The target is the bacterial regulatory protein Spx.

Target sequence: MNIQIFGTKKCFDTKKAERYFKERNIKYQFIDLSMKGLSKGELQSVSAAVGLNNLINTKSKEYKTLNIENIRNISVKEEILLKNPKLYRTPIVRNGKQATVGYEPDIWKEWQ

Starting binder sequence: SEHLTPAQATKQFKAQLESFMIQLRIEGEQFQERARQAGGPTPKSIRDFREFLAPLGKDLPKAIREWLAHQ

Structure prediction before any mutation:
Amino acid sequence: MNIQIFGTKKCFDTKKAERYFKERNIKYQFIDLSMKGLSKGELQSVSAAVGLNNLINTKSKEYKTLNIENIRNISVKEEILLKNPKLYRTPIVRNGKQATVGYEPDIWKEWQ
Amino acid sequence: SEHLTPAQATKQFKAQLESFMIQLRIEGEQFQERARQAGGPTPKSIRDFREFLAPLGKDLPKAIREWLAHQ
């Protein structure tokens, strides 16, 4: 099991995800999205698991400022996400090729 | 909020311009690749160029929209 949690220190669901793995003695790596974003390979892997559109925080200020709601092309959205990590929904939790977005303890429970 | 300072308005314009430039580049590359795979050259007519720009809609710069309307 190789857990990575992408999120921010101010996100309650990110903190809940960290607590979930810590309480179960599962080692995880925390990646602070306020410091860096996902690599292209990481984003492509996560997108394959959850869908690129599910990664976009439509409630963020950046969603309106970057005019994302009027963009339909997935490749365009992908590049904008790579350049603007504040657009991600959080937490993003990876386990190898598996991934979730948001607080998903029922999914994580089934990971072995 | 609709009220922006001049500095905030400039920052928002630059962000939307950046987003638009990314969109224009990627949509153009994908359109040219589809044309190449169909065995045709790049777009050669105003109709083809309008089809290329259609996904951008009202996000096109005003000058480009007006030019297209007069062709």
């Amino acid at each position: 099991m190789n857990i990575q949690i992408f999120g921010t220190k101010k996100c309650f669901d990110t903190k809940k995800a960290e607590r979930y793995f810590k309480e179960r003695n599962i080692k995880y790596q925390f990646i602070d999205l306020s410091m860096k974003g996902l690599s292209k390979g990481e984003l492509q892997s996560v997108s394959a698991a959850v869908g690129l559109n599910n990664l976009i925080n439509t409630k963020s200020k950046e969603y309106k400022t970057l005019n994302i709601e009027n963009i339909r092309n997935i490749s365009v959205k992908e590049e904008i996400l790579l350049k603007n990590p504040k657009l991600y929904r959080t937490p993003i939790v990876r386990n190898g090729k598996q991934a979730t977005v948001g607080y998903e303890p029922d999914i994580w429970k089934e990971w072995q | 909020s609709e009220h922006l300072t001049p500095a905030q308005a400039t920052k928002q314009f630059k962000a939307q311009l950046e987003s638009f430039m990314i969109q224009l580049r990627i949509e153009g590359e994908q359109f040219q690749e589809r044309a190449r795979q169909a065995g045709g050259p790049t777009p050669k007519s105003i109709r083809d160029f309008r089809e290329f720009l259609a996904p951008l809609g009202k996000d096109l710069p005003k000058a480009i929209r007006e030019w297209l309307a007069h062709q």

All structures and outcomes here are computed predictions, and none has been tested by experiment.

## Mutant 1

What does Q12N/I26Y/D59T do to the starting design?

It is expected to hurt. In the binder's first helix, Ile26 rests against target Ser75, Val76 and Glu79, and Gln12 grazes target Thr65. Asp59, in its second helix, has no steady partner. The mutant cannot be placed confidently, perhaps because tyrosine fits poorly where isoleucine sat. The start remains the working design.

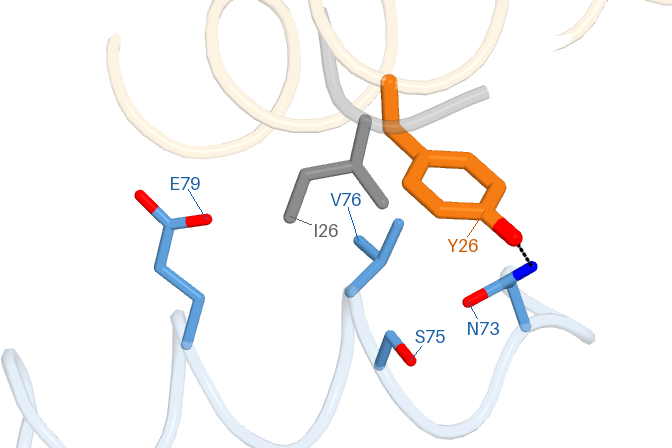
I26Y beside target Asn73, Ser75, Val76 and Glu79, with the old side chain gray, the new one orange and target residues blue. Each close-up shows one of several predicted models, with close polar atoms joined by dashes; the description keeps to bonds found in a majority of the models.

## Mutant 2

How does Q12R/F20L/K62R compare?

It scores above the start and becomes the working design. Binder position 12 gives up its faint contact with target Thr65, while binder positions 20 and 62 have no steady target partner before or after. The contacts do not explain the gain.

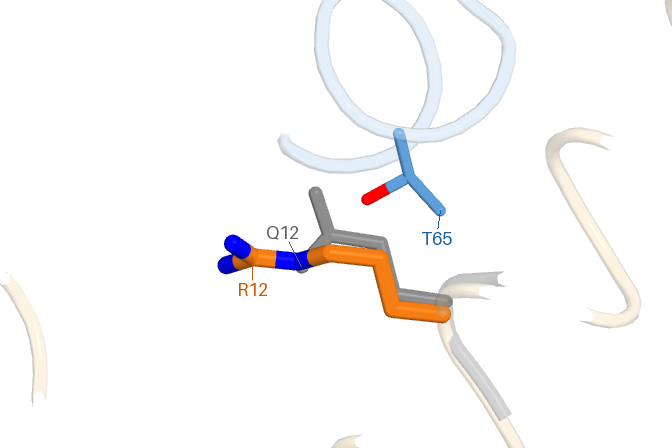
Q12R beside target Thr65.

## Mutant 3

What follows from A15L/Q23N/E27H?

The mutant is far less likely to bind, by the model, and is dropped. In the working design, Ala15 lies against target Thr65, Gln23 against target Ile71 and Val76, and Glu27 hydrogen-bonds to target Asn73. No reliable arrangement emerges afterward. The shorter asparagine and histidine's ring may fail to reach the same partners.

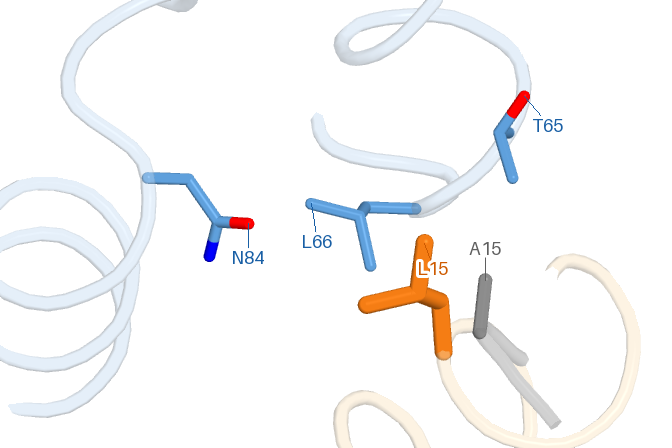
A15L near target Thr65, Leu66 and Asn84.

## Mutant 4

Is A15G/R25K/E27Q expected to help or hurt?

It is expected to hurt, so the working design stands. Binder Arg25 forms a salt bridge with target Glu79, though it also lies near the positive target Lys83. The mutant's position is uncertain. Lysine keeps the charge but changes its geometry, glutamine alters the partner of target Asn73, and glycine tends to loosen helices, so any of them could contribute.

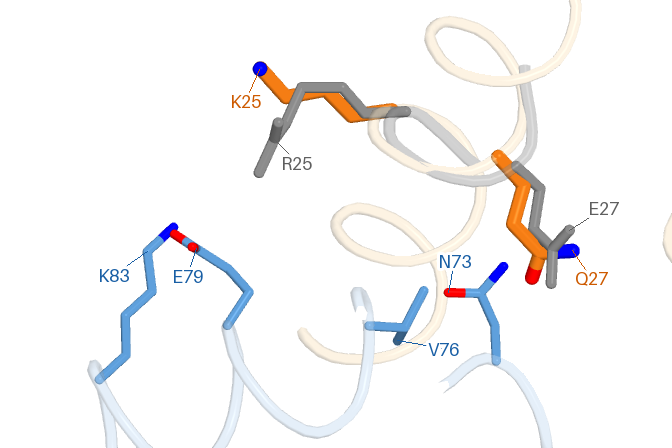
R25K/E27Q with target Asn73, Val76, Glu79 and Lys83.

## Mutant 5

How does A15R/I22L/I26K fare?

It scores far below the working design. Binder Ile22 normally nestles against target Glu79 and Ile80, one helical turn from the binder's Ile26. The mutant has no trustworthy binding mode. Plausibly, leucine reshapes this nonpolar ridge while lysine brings a charge against the greasy target Val76.

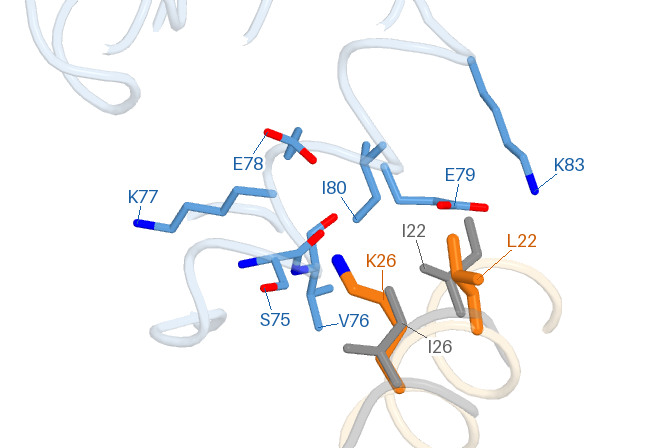
I22L/I26K overlaid on the earlier design's pose, near target Ser75, Val76, Glu79 and Ile80.

## Mutant 6

What is the effect of I22M/I26V/E27L?

It is expected to reduce affinity greatly, and no convincing complex is predicted. Binder positions 22 and 26 stay hydrophobic, so their exact shape may matter. However, leucine at 27 cannot make a side-chain hydrogen bond to target Asn73, which could also account for the loss.

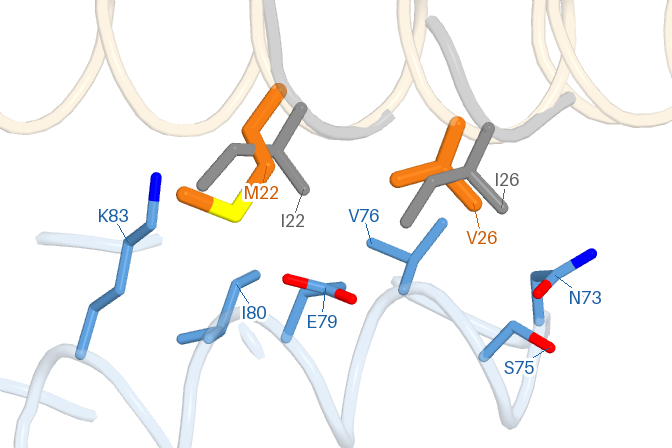
I22M/I26V facing target Ser75, Val76, Glu79 and Ile80.

## Mutant 7

Where does S19W/E27W/Q30S land?

It lands far below the working design, in which Ser19 hydrogen-bonds to the backbone of target Leu66, and Gln30 to target Asn73 and Ser75. The new contacts cannot be read reliably. The tryptophans may crowd the interface, and serine may be too short to stand in for glutamine.

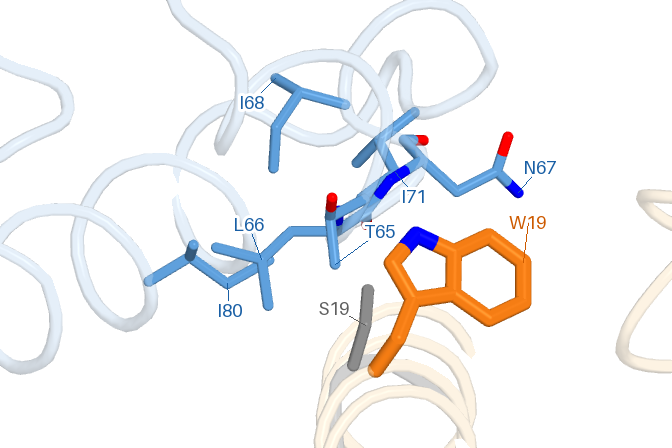
S19W overlaid on the earlier design's pose, among target Thr65, Leu66, Ile71 and Ile80.

## Mutant 8

What does the model make of I22Y/I26W/Q30S?

It finds binding far less likely and settles on no dependable placement. Large aromatic rings replace the binder isoleucines that lay along the target helix from Ser75 to Ile80. They may hold the helices apart, although the shortened binder residue 30 could share the blame.

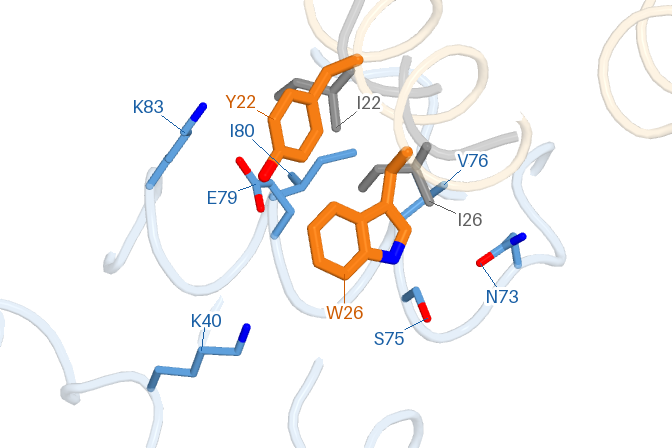
I22Y/I26W set on the earlier design's pose, with target Ser75, Val76, Glu79 and Ile80.

## Mutant 9

How does I22E/R25N/E27F change the prediction?

It is expected to hurt badly, and the binder's position becomes unclear. Glutamate at 22 would put a negative charge near target Glu79 just as the binder's Arg25 salt bridge is removed. Phenylalanine also lacks a polar group for target Asn73. Repulsion and lost polar pairing are both plausible causes.

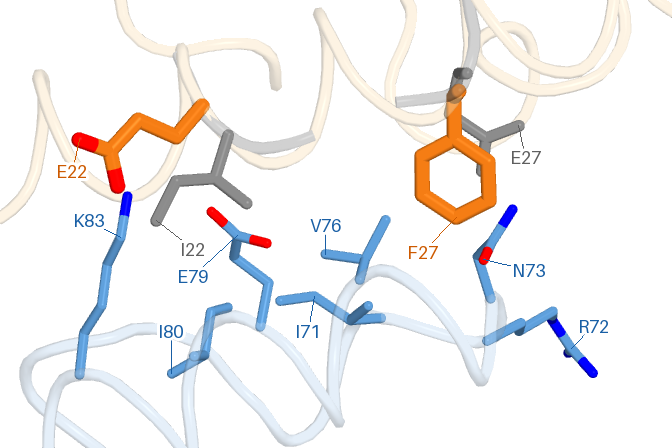
I22E/E27F laid over the earlier design's pose, near target Asn73, Val76, Glu79 and Ile80.

## Mutant 10

What happens with A15M/R25M/E27T?

Predicted affinity falls sharply, with no secure model of the complex. Methionine has much of arginine's length but no charge to offer target Glu79. Threonine can hydrogen-bond, yet may not reach target Asn73 as binder Glu27 does. The effect of enlarging binder Ala15 cannot be separated out.

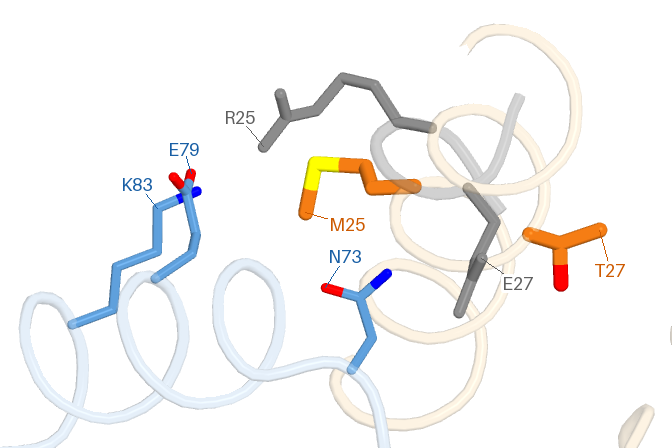
R25M/E27T overlaid on the earlier design's pose, beside target Asn73, Glu79 and Lys83.

## Mutant 11

Does S19Q/I22R score above or below the working design?

It scores far below, and its contacts are unresolved. Arginine might seem a match for target Glu79, but the isoleucine it replaces also leans on target Ile80, which probably favors a nonpolar neighbor. Glutamine may be too long for serine's place beside target Leu66.

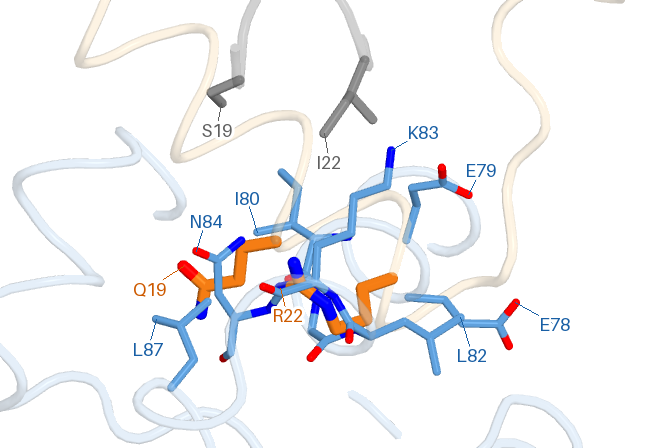
S19Q/I22R set on the earlier design's pose, near target Glu79, Ile80, Lys83 and Asn84.

## Mutant 12

What comes of E18D/S45D?

It is expected to enhance affinity greatly and becomes the working design. Neither original residue has a steady target partner. Afterward, binder Asp18 just brushes target Lys83, while Asp45, in the binder's second helix, still has none.

Elsewhere, binder Arg12 settles against target Thr65, binder Gln16 hydrogen-bonds to that residue's backbone, and binder Ile22 reaches target Lys83. Binder Arg25 no longer sits near that lysine, possibly easing repulsion. Hydrogen bonds from binder Ser19 to target Leu66 and from binder Gln30 to target Ser75 disappear. This suggests that the helix shifts, but neither substitution can be credited alone.

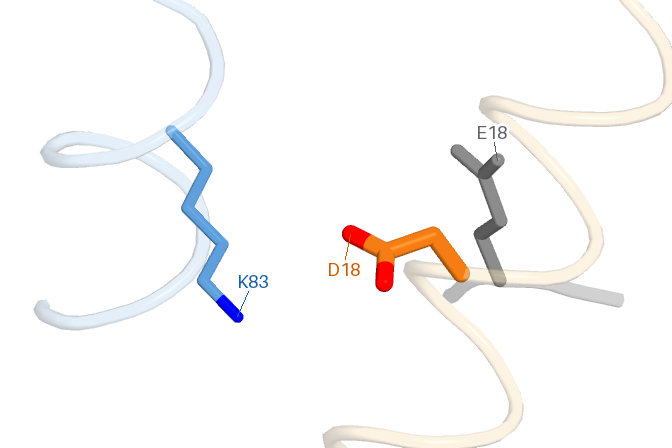
E18D beside target Lys83.

## Mutant 13

How does S19V/D59T/P61R fare?

It is more likely to bind, by the model, and is carried forward as the working design. Binder Ser19 was by now only skimming target Leu66, Ile71 and Ile80, whereas valine sits firmly against the leucine and Ile80. A compact nonpolar side chain plausibly suits this hydrophobic patch, though its effect is not isolated.

Binder position 59 trades a hydrogen bond with target Asn67 for a light touch, and position 61 still makes no steady contact. Binder Ile22 gains target Val76 and loses target Lys83, while binder Gln23 leaves that valine.

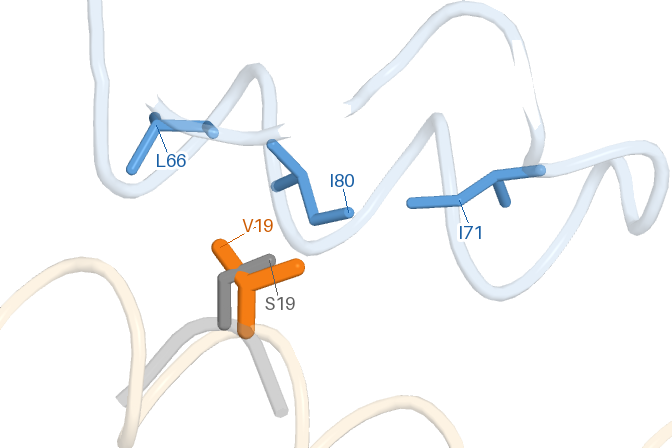
S19V with target Leu66, Ile71 and Ile80.

## Mutant 14

What is predicted for A15I/I22N/E27H?

It is expected to hurt severely, and no clear binding mode remains. Binder Ala15 was only grazing target Leu66, but binder Ile22 lay against target Val76, Glu79 and Ile80. Polar asparagine probably suits that largely nonpolar surface poorly, and histidine may disrupt the hydrogen bond to target Asn73.

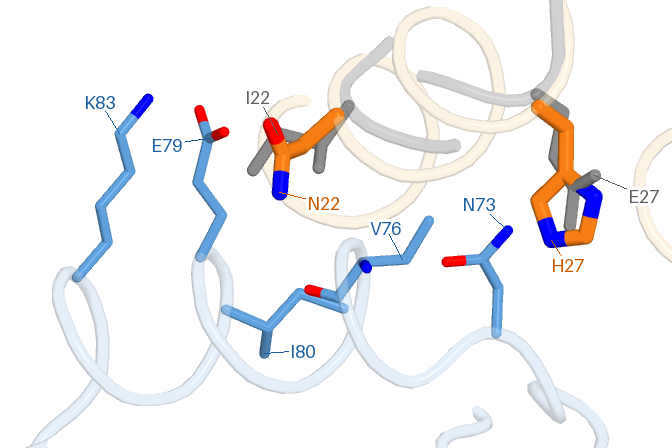
I22N/E27H laid over the earlier design's pose, near target Asn73, Val76, Glu79 and Ile80.

## Mutant 15

Where does R12F/I26L/E27D stand?

It scores far below the working design. Binder Phe12 removes a positive charge near target Lys61 but hardly meets target Thr65, where arginine rested. Binder Leu26 keeps target Ser75 and Val76 but loses Glu79, and binder Ile22 loses target Ile80. Binder Asp27 retains the hydrogen bond to target Asn73, and binder Asp18 gains a salt bridge with target Lys83. Looser packing appears to outweigh the more favorable charges.

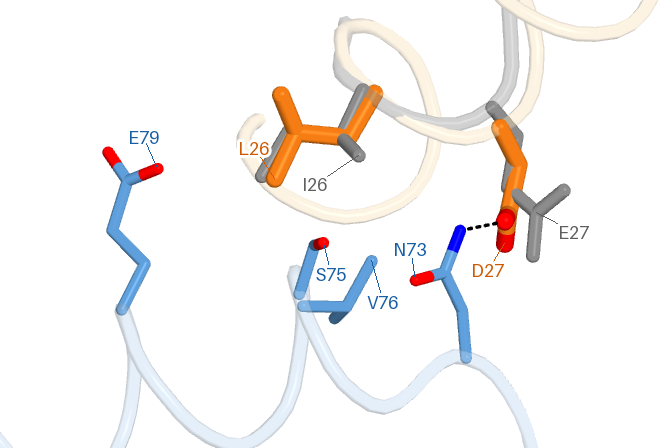
I26L/E27D facing target Asn73, Ser75, Val76 and Glu79.

## Mutant 16

What does A7E/A15K/D18E do?

It scores about level with the working design and is not kept. Binder position 15 exchanges a faint contact with target Leu66 for a hydrogen bond to target Asn84. Binder position 18 still brushes target Lys83, and position 7 has no steady partner either way. A long side chain can apparently fit at 15, so earlier losses cannot simply be blamed on size there.

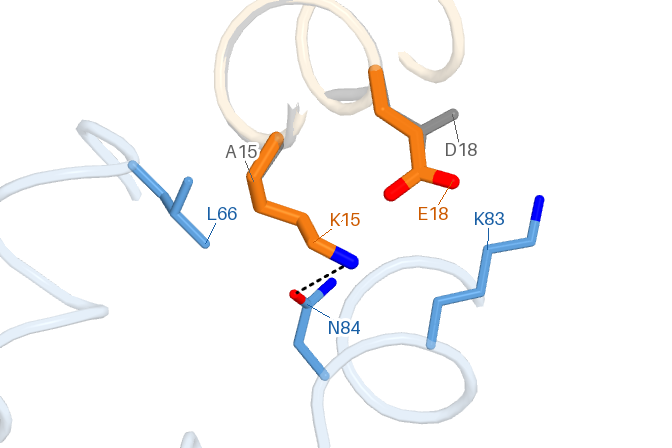
A15K/D18E near target Leu66, Lys83 and Asn84.

## Mutant 17

How does V19Y/Q30T compare?

It is far less likely to bind, by the model, and cannot be positioned with confidence. Tyrosine may overfill valine's space against target Leu66 and Ile80. Threonine may fall short of target Asn73 and Ser75, with which Gln30 hydrogen-bonds in the working design.

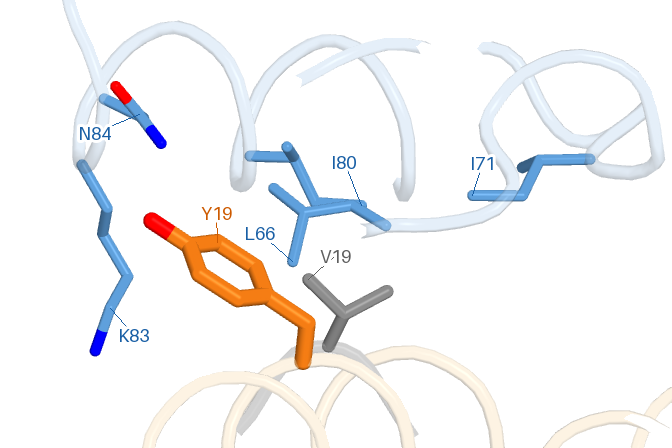
V19Y among target Leu66, Ile71 and Ile80.

## The final design and what Spx favors

The best design is mutant 13, which carries Q12R/E18D/S19V/F20L/S45D/D59T/P61R/K62R. It scores far above the start and has a confidently predicted interface.

Final binder sequence: SEHLTPAQATKRFKAQLDVLMIQLRIEGEQFQERARQAGGPTPKDIRDFREFLAPLGKTLRRAIREWLAHQ

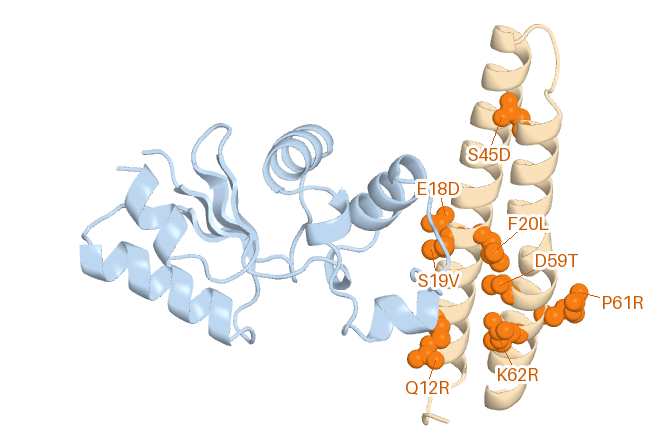
The whole final complex, with the target pale blue, the binder pale orange and side chains that differ from the start as orange spheres.

The predictions favor a ridge of branched nonpolar side chains on the binder's first helix: Val19 against target Leu66 and Ile80, Ile22 against target Val76, Glu79 and Ile80, and Ile26 against target Ser75, Val76 and Glu79. Alongside, binder Gln23 meets target Ile71.

Around this ridge they favor long polar side chains. Binder Arg25 pairs with target Glu79, binder Glu27 and Gln30 hydrogen-bond to target Asn73, and the glutamine also reaches target Ser75. At the other end, binder Arg12 and Gln16 engage target Thr65, and Glu2, in a binder loop, forms a salt bridge with target Lys61. Aspartates at binder positions 18 and 45 together bring the largest predicted gain, despite little direct contact.

The predictions disfavor mutants with aromatics or glutamine at binder position 19, and every mutant that replaces the binder's Ile22, Arg25, Ile26, Glu27 or Gln30, even conservatively. Because the substitutions come in groups, this argues for preserving that face as a whole without showing that each residue is indispensable.